# Interface changes in a nanobody designed against an Escherichia coli DUF4754 protein

The starting design was a 115-residue nanobody that rested its CDR loops and part of its framework against a helical surface of a DUF4754 family protein from Escherichia coli.

Target: MNNHYKQLVNLLLERHSFSLAKTNGENKTAADNSLILGLSGLQRAAFCADDSEALTEINELISQMDIDGYIQPYNLAVV

Starting design: EVQLVESGGGLVQAGESLRLSCAASGSTSEIYVMGWYRQPPGKQREGVAAINIDGTIRYAESVKGRFAISKANAKNTVYLQMNSLRPEDTAVYYCKVNANFGFYWGQGTQVTVSS

Computed backbone of the complex, before any changes:
């Protein structure tokens, strides 16, 4: 998966983290659903671009969130 | 474009086993992940197990060692073998698939484990 997708995933994770912090976790279900919707948007973008590698990886991220309740942010180097 | 039908739920005693089935139909070539979720009485829905197109499997910590997910690709069917059932496993169990354009859910099947 290219770095553009990874940057977008990290932005979604940051938004999710801010949303939870703002309500001290009281909005967990809504925040988790919003994250999944954001990831499904990236899924659609990858499909439209015929990017099967990104589709597979984004689907795995959705599964990680659904099962583990956590996604490890990508470590992207700043140049 | 994907339709899911769960079966295999029921009432069992603690320590017994059940096997759930979920048959997928429609645009099944678009399926990347198949999984099982459950909603216990009065609780929010939680993930139980998932299997990816590449065969990678994930389990919730609470079911590791007791439940086994498997897939019959020729039948587009996912199974959940539930062993050593406990009263806390009581829930409506849902099949979910991740496909190209979103998620599809089954109607749910009730599993009740009495002590």
């Amino acid at each position: 998966m290219n770095n553009h997708y990874k940057q977008l995933v990290n932005l979604l994770l940051e938004r999710h983290s801010f949303s939870l912090a703002k309500t001290n976790g009281e909005n967990k279900t809504a925040a988790d659903n919003s994250l999944i919707l954001g990831l499904s948007g990236l899924q659609r973008a990858a499909f439209c671009a015929d990017d099967s590698e990104a589709l597979t990886e984004i689907n795995e991220l959705i599964s990680q969130m659904d099962i583990d309740g956590y996604i490890q942010p990508y470590n992207l180097a700043v140049v | 474009e994907v339709q899911l039908v769960e079966s295999g739920g029921g009432l069992v005693q603690a320590g017994e086993s059940l096997r759930l089935s979920c048959a997928a139909s429609g645009s099944t070539s678009e399926i990347y992940v198949m999984g099982w979720y459950r909603q216990p009485p009065g609780k929010q829905r939680e993930g139980v197990a998932a299997i990816n197109i590449d065969g990678t499997i994930r389990y919730a910590e609470s079911v590791k060692g007791r439940f086994a997910i498997s897939k019959a690709n020729a039948k587009n069917t996912v199974y959940l073998q539930m062993n050593s059932l406990r009263p806390e496993d009581t829930a409506v169990y849902y099949c979910k698939v991740n496909a190209n354009f979103g998620f599809y859910w089954g109607q749910g099947t009730q599993v009740t484990v009495s002590s």

All structures and outcomes described here were computed, and none was measured. Numbering is sequential along each chain and follows no antibody scheme.

Binder N52, R58, Y37 and K96 made polar contacts with an acidic patch formed by target E60, D66 and D68. In CDR1, Y32 and V33 lay against target N59. In CDR3, F101 covered target R44 and F47, and F103 met target I36 and I62.

## R58L

Binder R58, in CDR2, formed salt bridges with target E60 and D68 and lay against Q64 and I67. Changing it to leucine greatly loosened the predicted grip. The mutant could not be placed reliably, probably because leucine cannot pair with the acidic patch.

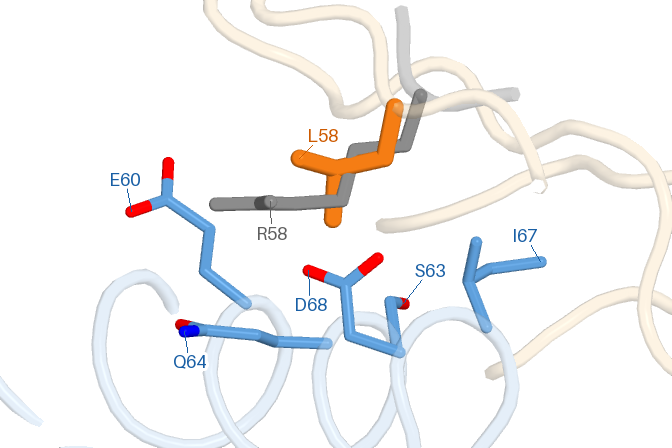
R58L is shown with the old side chain gray, the new one orange, and target E60, Q64, I67 and D68 blue. Here and below, any dashes link polar atoms that lie close in one sampled model; some don't hold up in repeat predictions, and the text doesn't count them.

## N52P and R58Y

This mutant replaced both binder N52, which hydrogen-bonded to target E60, and the salt-bridging R58. Its predicted binding was severely impaired, and no dependable pose emerged. Proline lacks the side-chain amide and tyrosine the charge, so either loss could have been responsible.

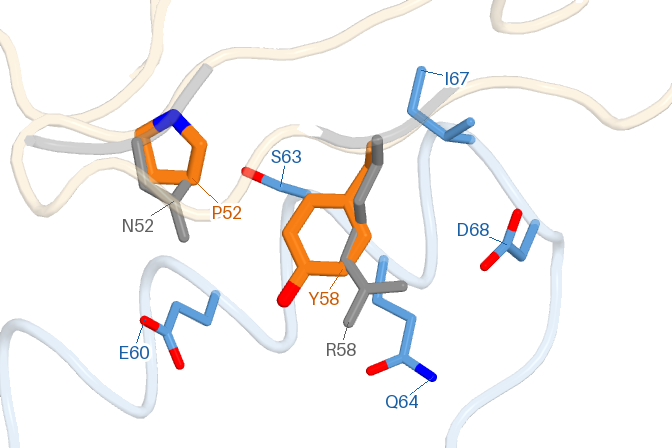
N52P and R58Y are shown near target E60, Q64, I67 and D68.

## R58K

Lysine replaced binder R58, keeping a positive charge opposite target E60 and D68. The mutant lost predicted affinity, though less than R58L, and its placement was uncertain. Charge alone seemed insufficient, perhaps because arginine's broad guanidinium group bridges carboxylates more readily. The starting design remained the running best.

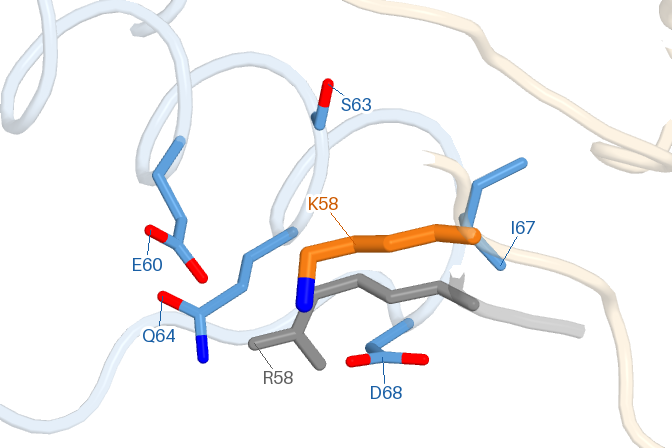
R58K is shown beside target E60, I67 and D68.

## F103W

Binder F103, which touched target I36 and I62 from CDR3, became tryptophan. The modelled grip tightened greatly, and the mutant became the running best.

W103 lay on target I36 and L37. New hydrogen bonds joined binder N98 to target Q43 and binder Y37 to the backbone of target D66, while binder F101 also reached Q43. Binder Q44, A99 and N100 lost their contacts with target T29, Q43 and F47, respectively. The gain may have come from this wider resettling more than from the larger ring itself.

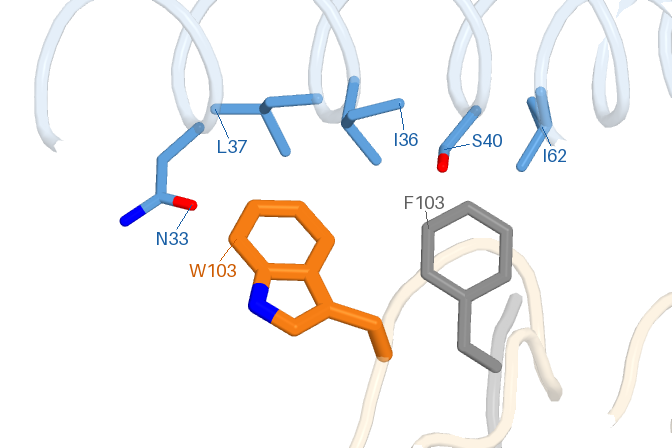
F103W is shown with target I36, L37 and I62.

## A50G

Binder A50, in CDR2, rested on target I67 and was changed to glycine. Predicted binding was impaired relative to the running best. G50 hardly reached I67, suggesting that the alanine methyl group had supplied a useful hydrophobic contact.

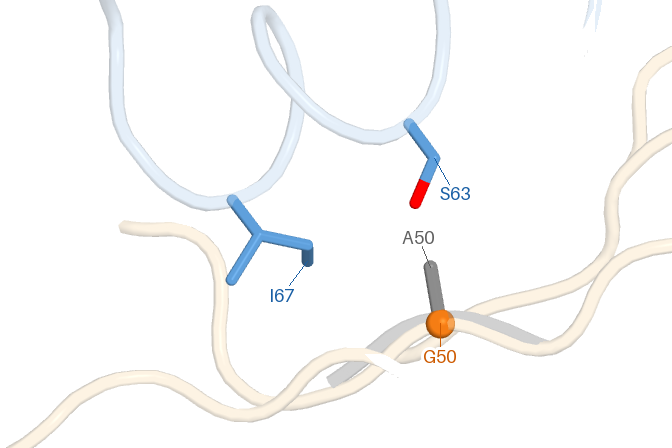
A50G is shown beside target S63 and I67.

## N98K

Lysine replaced binder N98, the CDR3 residue hydrogen-bonded to target Q43. The mutant suffered a large loss of predicted affinity and had no reliable pose. A long, charged side chain probably could not reproduce the short amide's fit.

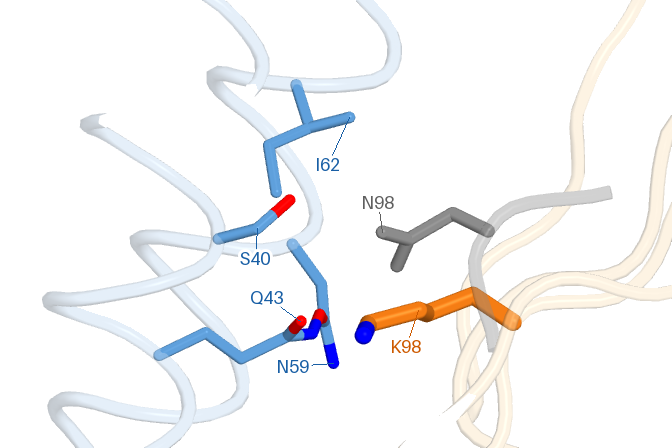
N98K is shown among target S40, Q43, N59 and I62.

## A50L and D54N

In CDR2, A50 on target I67 became leucine, and D54, which grazed target T56, became asparagine. The predicted grip loosened sharply, leaving the binder's position unresolved. Leucine may have crowded I67, but its effect could not be separated from the loss of the aspartate's charge.

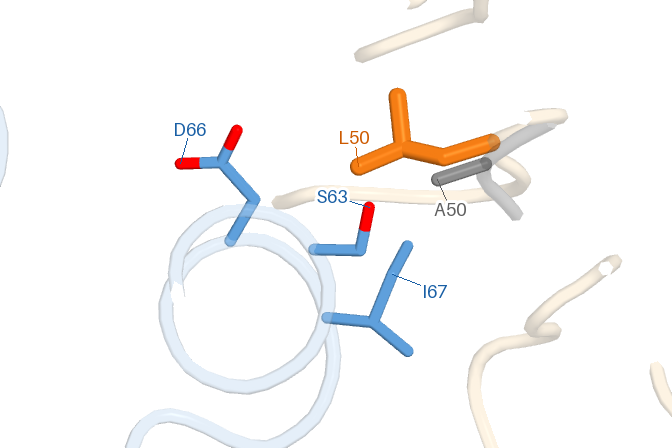
A50L is shown with target S63, D66 and I67.

## N52M

Binder N52, a hydrogen-bond partner of target E60, was changed to methionine. Computed binding was badly impaired, and no trustworthy pose was found. Methionine cannot donate a side-chain hydrogen bond and likely made a poor neighbor for the carboxylate.

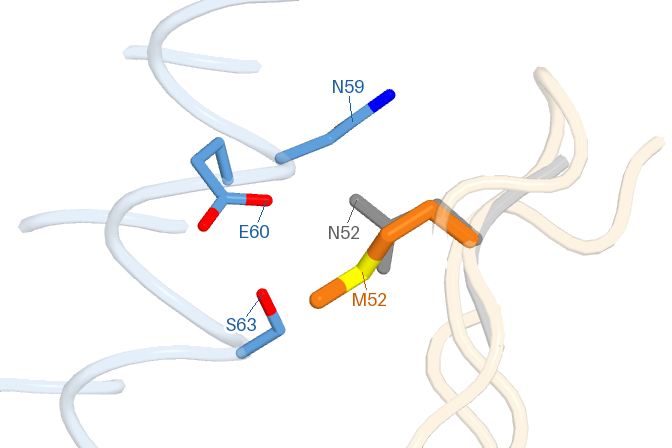
N52M is overlaid on the earlier design's pose, with target N59, E60 and S63.

## F101I

Isoleucine replaced binder F101, whose ring spanned target Q43, R44 and F47. The mutant lost much of its predicted affinity. I101 touched only F47, and binder Y37 lost its hydrogen bond to the backbone of target D66, although binder A99 and N100 regained their original contacts. The shorter, branched side chain apparently could not cover the same surface.

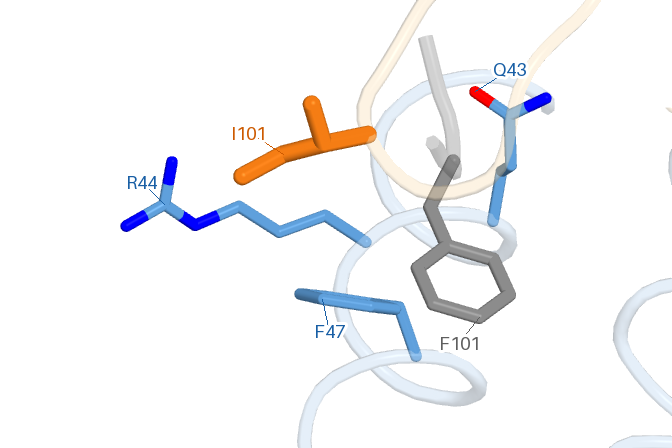
F101I is shown near target Q43, R44 and F47, with the old binder overlaid on the new pose.

## F101Y

Changing binder F101 to tyrosine added a hydroxyl to the ring lying on target Q43, R44 and F47. The modelled grip became much looser. Y101 sat against target G41 and R44, away from Q43 and F47. The hydroxyl may have displaced the ring, and a new hydrogen bond from binder N98 to target S40 did not compensate.

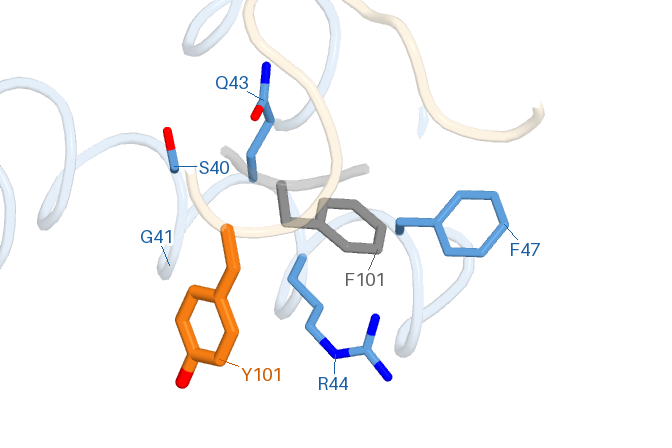
F101Y is shown with target G41, Q43, R44 and F47.

## E30N

Binder E30, in CDR1, lay against target F47 in the running best and was changed to asparagine. Predicted binding improved, and the change was carried forward with F103W. N30 made only marginal contact with F47, so the benefit may have come from removing a negative charge beside a hydrophobic ring.

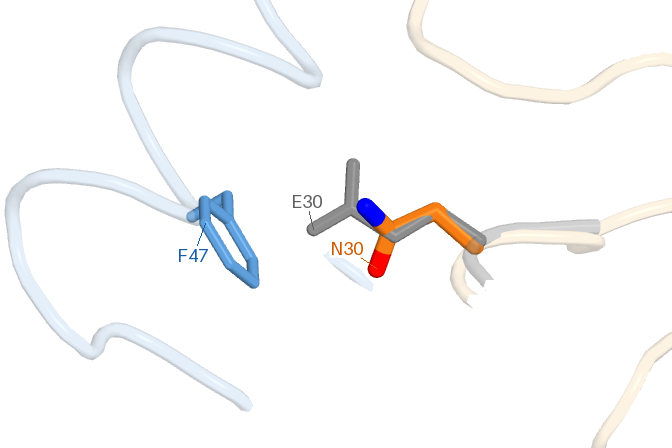
E30N is shown beside target F47.

## W103F

Binder W103, now touching target N33, I36 and L37, was returned to phenylalanine. The mutant's predicted affinity fell steeply. F103 touched the same residues, but binder N98 lost its hydrogen bond to target Q43, and binder F101 left target Q43 and F47. Position 103 therefore seemed to influence how the rest of CDR3 sat.

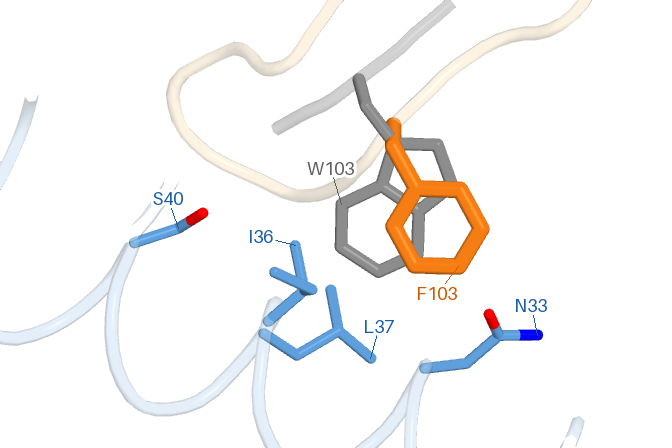
W103F is shown with target N33, I36, L37 and S40.

## Y32H

Histidine replaced binder Y32, which rested on target L55 and N59. The predicted grip weakened greatly. H32 kept L55 but exchanged N59 for target Q43 and F47, while binder W103 lost target N33 and L37. The smaller, more polar ring may have let the binder shift on the helices.

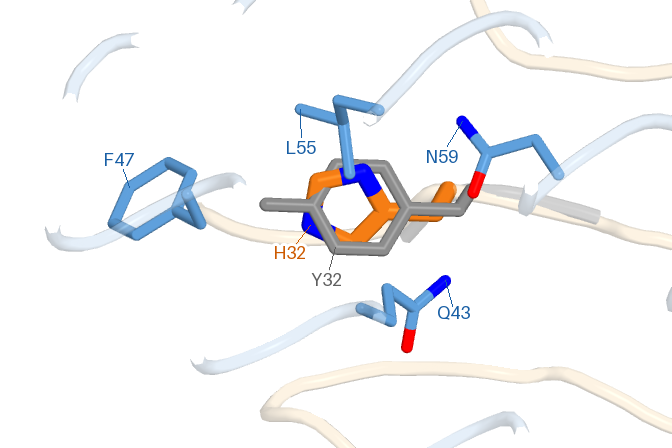
Y32H is shown among target Q43, F47, L55 and N59.

## I53L and G102D

Binder I53 in CDR2 and G102 in CDR3, which only brushed target N59 and S40 respectively, became leucine and aspartate. Computed binding improved, and both changes joined the running best. The new residues remained just as peripheral, so the contacts did not explain the gain, and neither change could be credited alone.

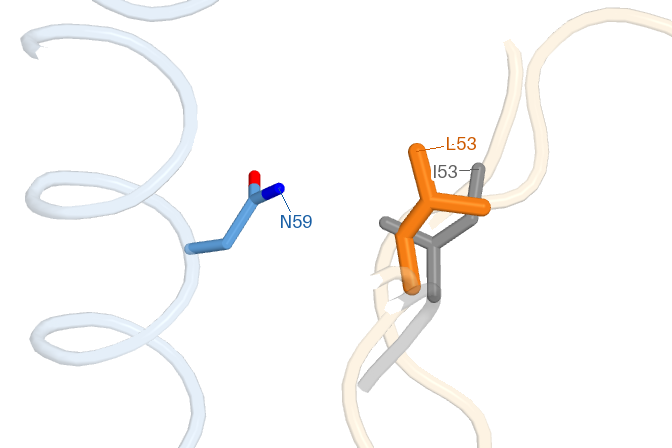
I53L is shown beside target N59.

## D54F

Binder D54, in faint contact with target T56, became phenylalanine. The mutant lost a great deal of predicted affinity and could not be positioned with confidence. So slight a contact did not account for this, although the aspartate may have supported the shape of CDR2.

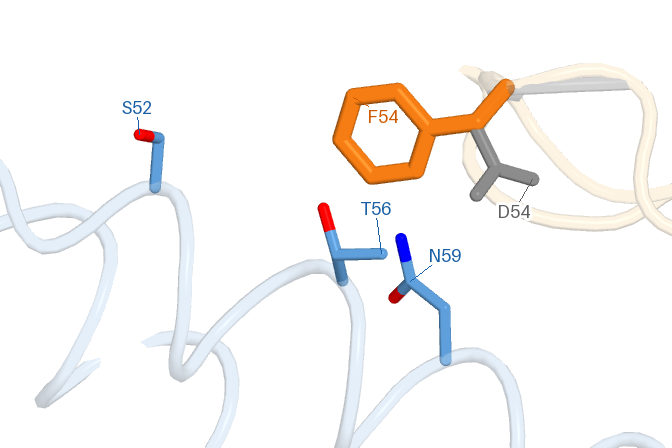
D54F is overlaid on the earlier design's pose, with target S52, T56 and N59.

## V33N

Binder V33, a CDR1 residue against target N59, became asparagine. The expected grip was much reduced. The new side chain merely grazed target S63, and binder W103 moved off target N33 and L37 toward S40 and I62. A polar amide seemed a poor substitute for valine's compact, nonpolar surface.

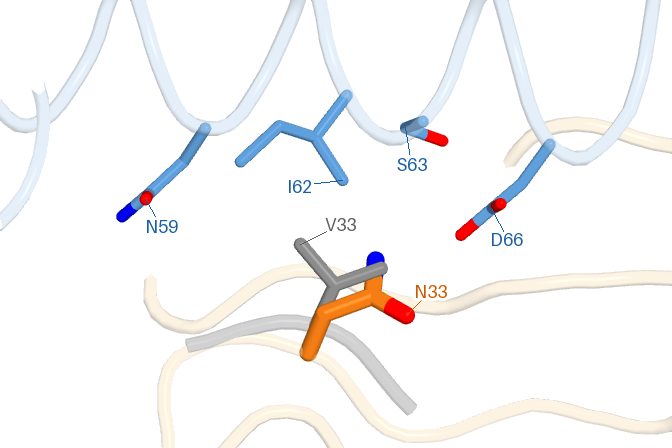
V33N is shown with target N59, I62, S63 and D66.

## V33S and F101Q

Binder V33, on target N59, became serine, while binder F101, on target Q43, R44 and F47, became glutamine. Predicted binding was heavily impaired, with no credible pose. Both changes replaced hydrophobic side chains with polar ones, and either could have caused the loss.

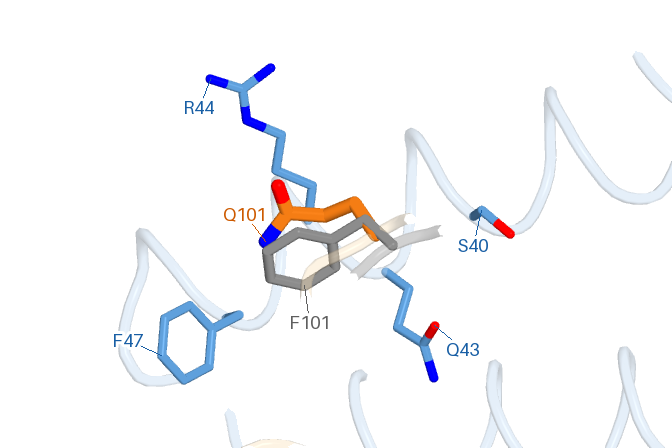
F101Q is shown with target S40, Q43, R44 and F47.

## F101P

Proline replaced binder F101, removing the aromatic ring from target Q43, R44 and F47. The mutant's predicted affinity dropped sharply. P101 still touched R44 and F47, its backbone hydrogen-bonded to Q43, and binder D102 gained a salt bridge with target R44. However, binder N98 lost target Q43 and I62, and binder Y32 lost target L55. Proline's constrained backbone may have reshaped the loop at a cost exceeding these gains.

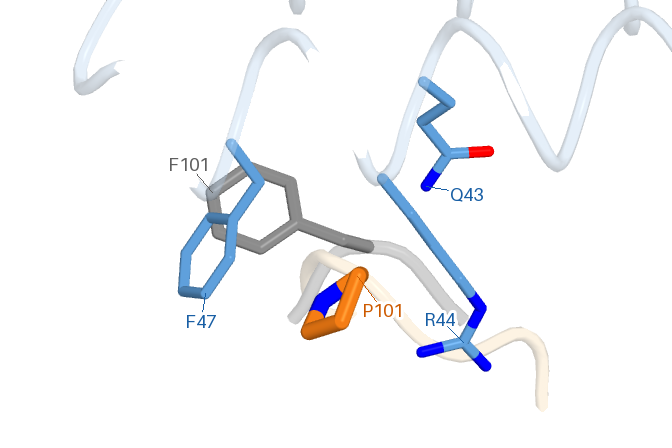
F101P is shown near target Q43, R44 and F47, with the old binder overlaid on the new pose.

## W103L

Binder W103, lying on target N33, I36 and L37, became leucine. The predicted grip stayed about the same, and the running best kept tryptophan. L103 held target I36 and L37, while binder N98 kept its hydrogen bond to target Q43, added one to S40 and left I62. An aromatic ring thus appeared unnecessary here, provided the rest of CDR3 stayed seated.

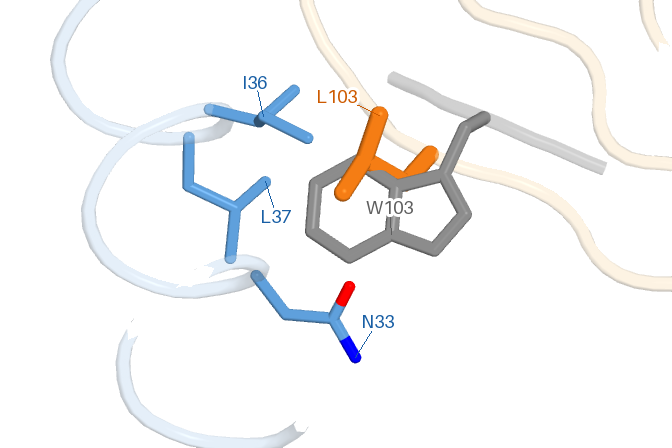
W103L is shown with target N33, I36 and L37.

## The resulting design and what the target favored

The best design carried E30N, I53L, G102D and F103W. It was predicted to bind far better than the starting design, with a confidently modelled interface.

Final design: EVQLVESGGGLVQAGESLRLSCAASGSTSNIYVMGWYRQPPGKQREGVAAINLDGTIRYAESVKGRFAISKANAKNTVYLQMNSLRPEDTAVYYCKVNANFDWYWGQGTQVTVSS

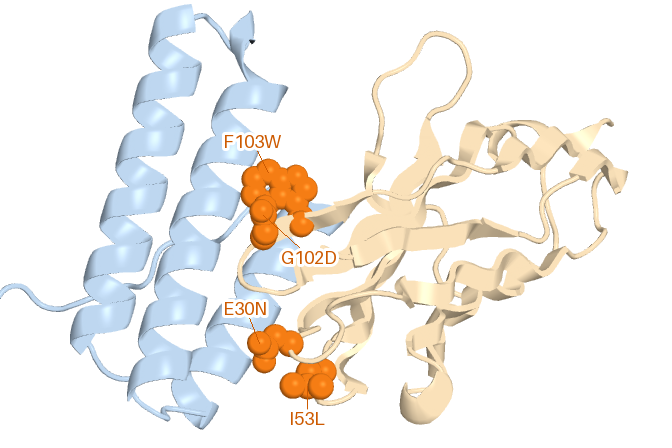
The final complex is shown with the target pale blue, the binder pale orange and the changed side chains as orange spheres.

At the target's acidic patch, the predictions favored arginine at binder position 58 and asparagine at 52, with a small alanine at 50 against target I67. Binder Y37 and K96 held target D66 but were never varied. In CDR1, the predictions favored tyrosine at 32 and valine at 33 against target N59, and neutral asparagine over glutamate at 30.

In CDR3, they favored asparagine at 98 for target Q43, phenylalanine at 101 across target Q43, R44 and F47, and tryptophan or leucine at 103 on target I36 and L37. Binder L53 and D102 were supported only as a pair.

The predictions argued against removing the acidic patch's polar partners, or placing lysine at binder position 98 or phenylalanine at 54. Even conservative changes such as R58K, F101Y and W103F were disfavored, suggesting that this surface required particular side-chain shapes as well as suitable chemistry.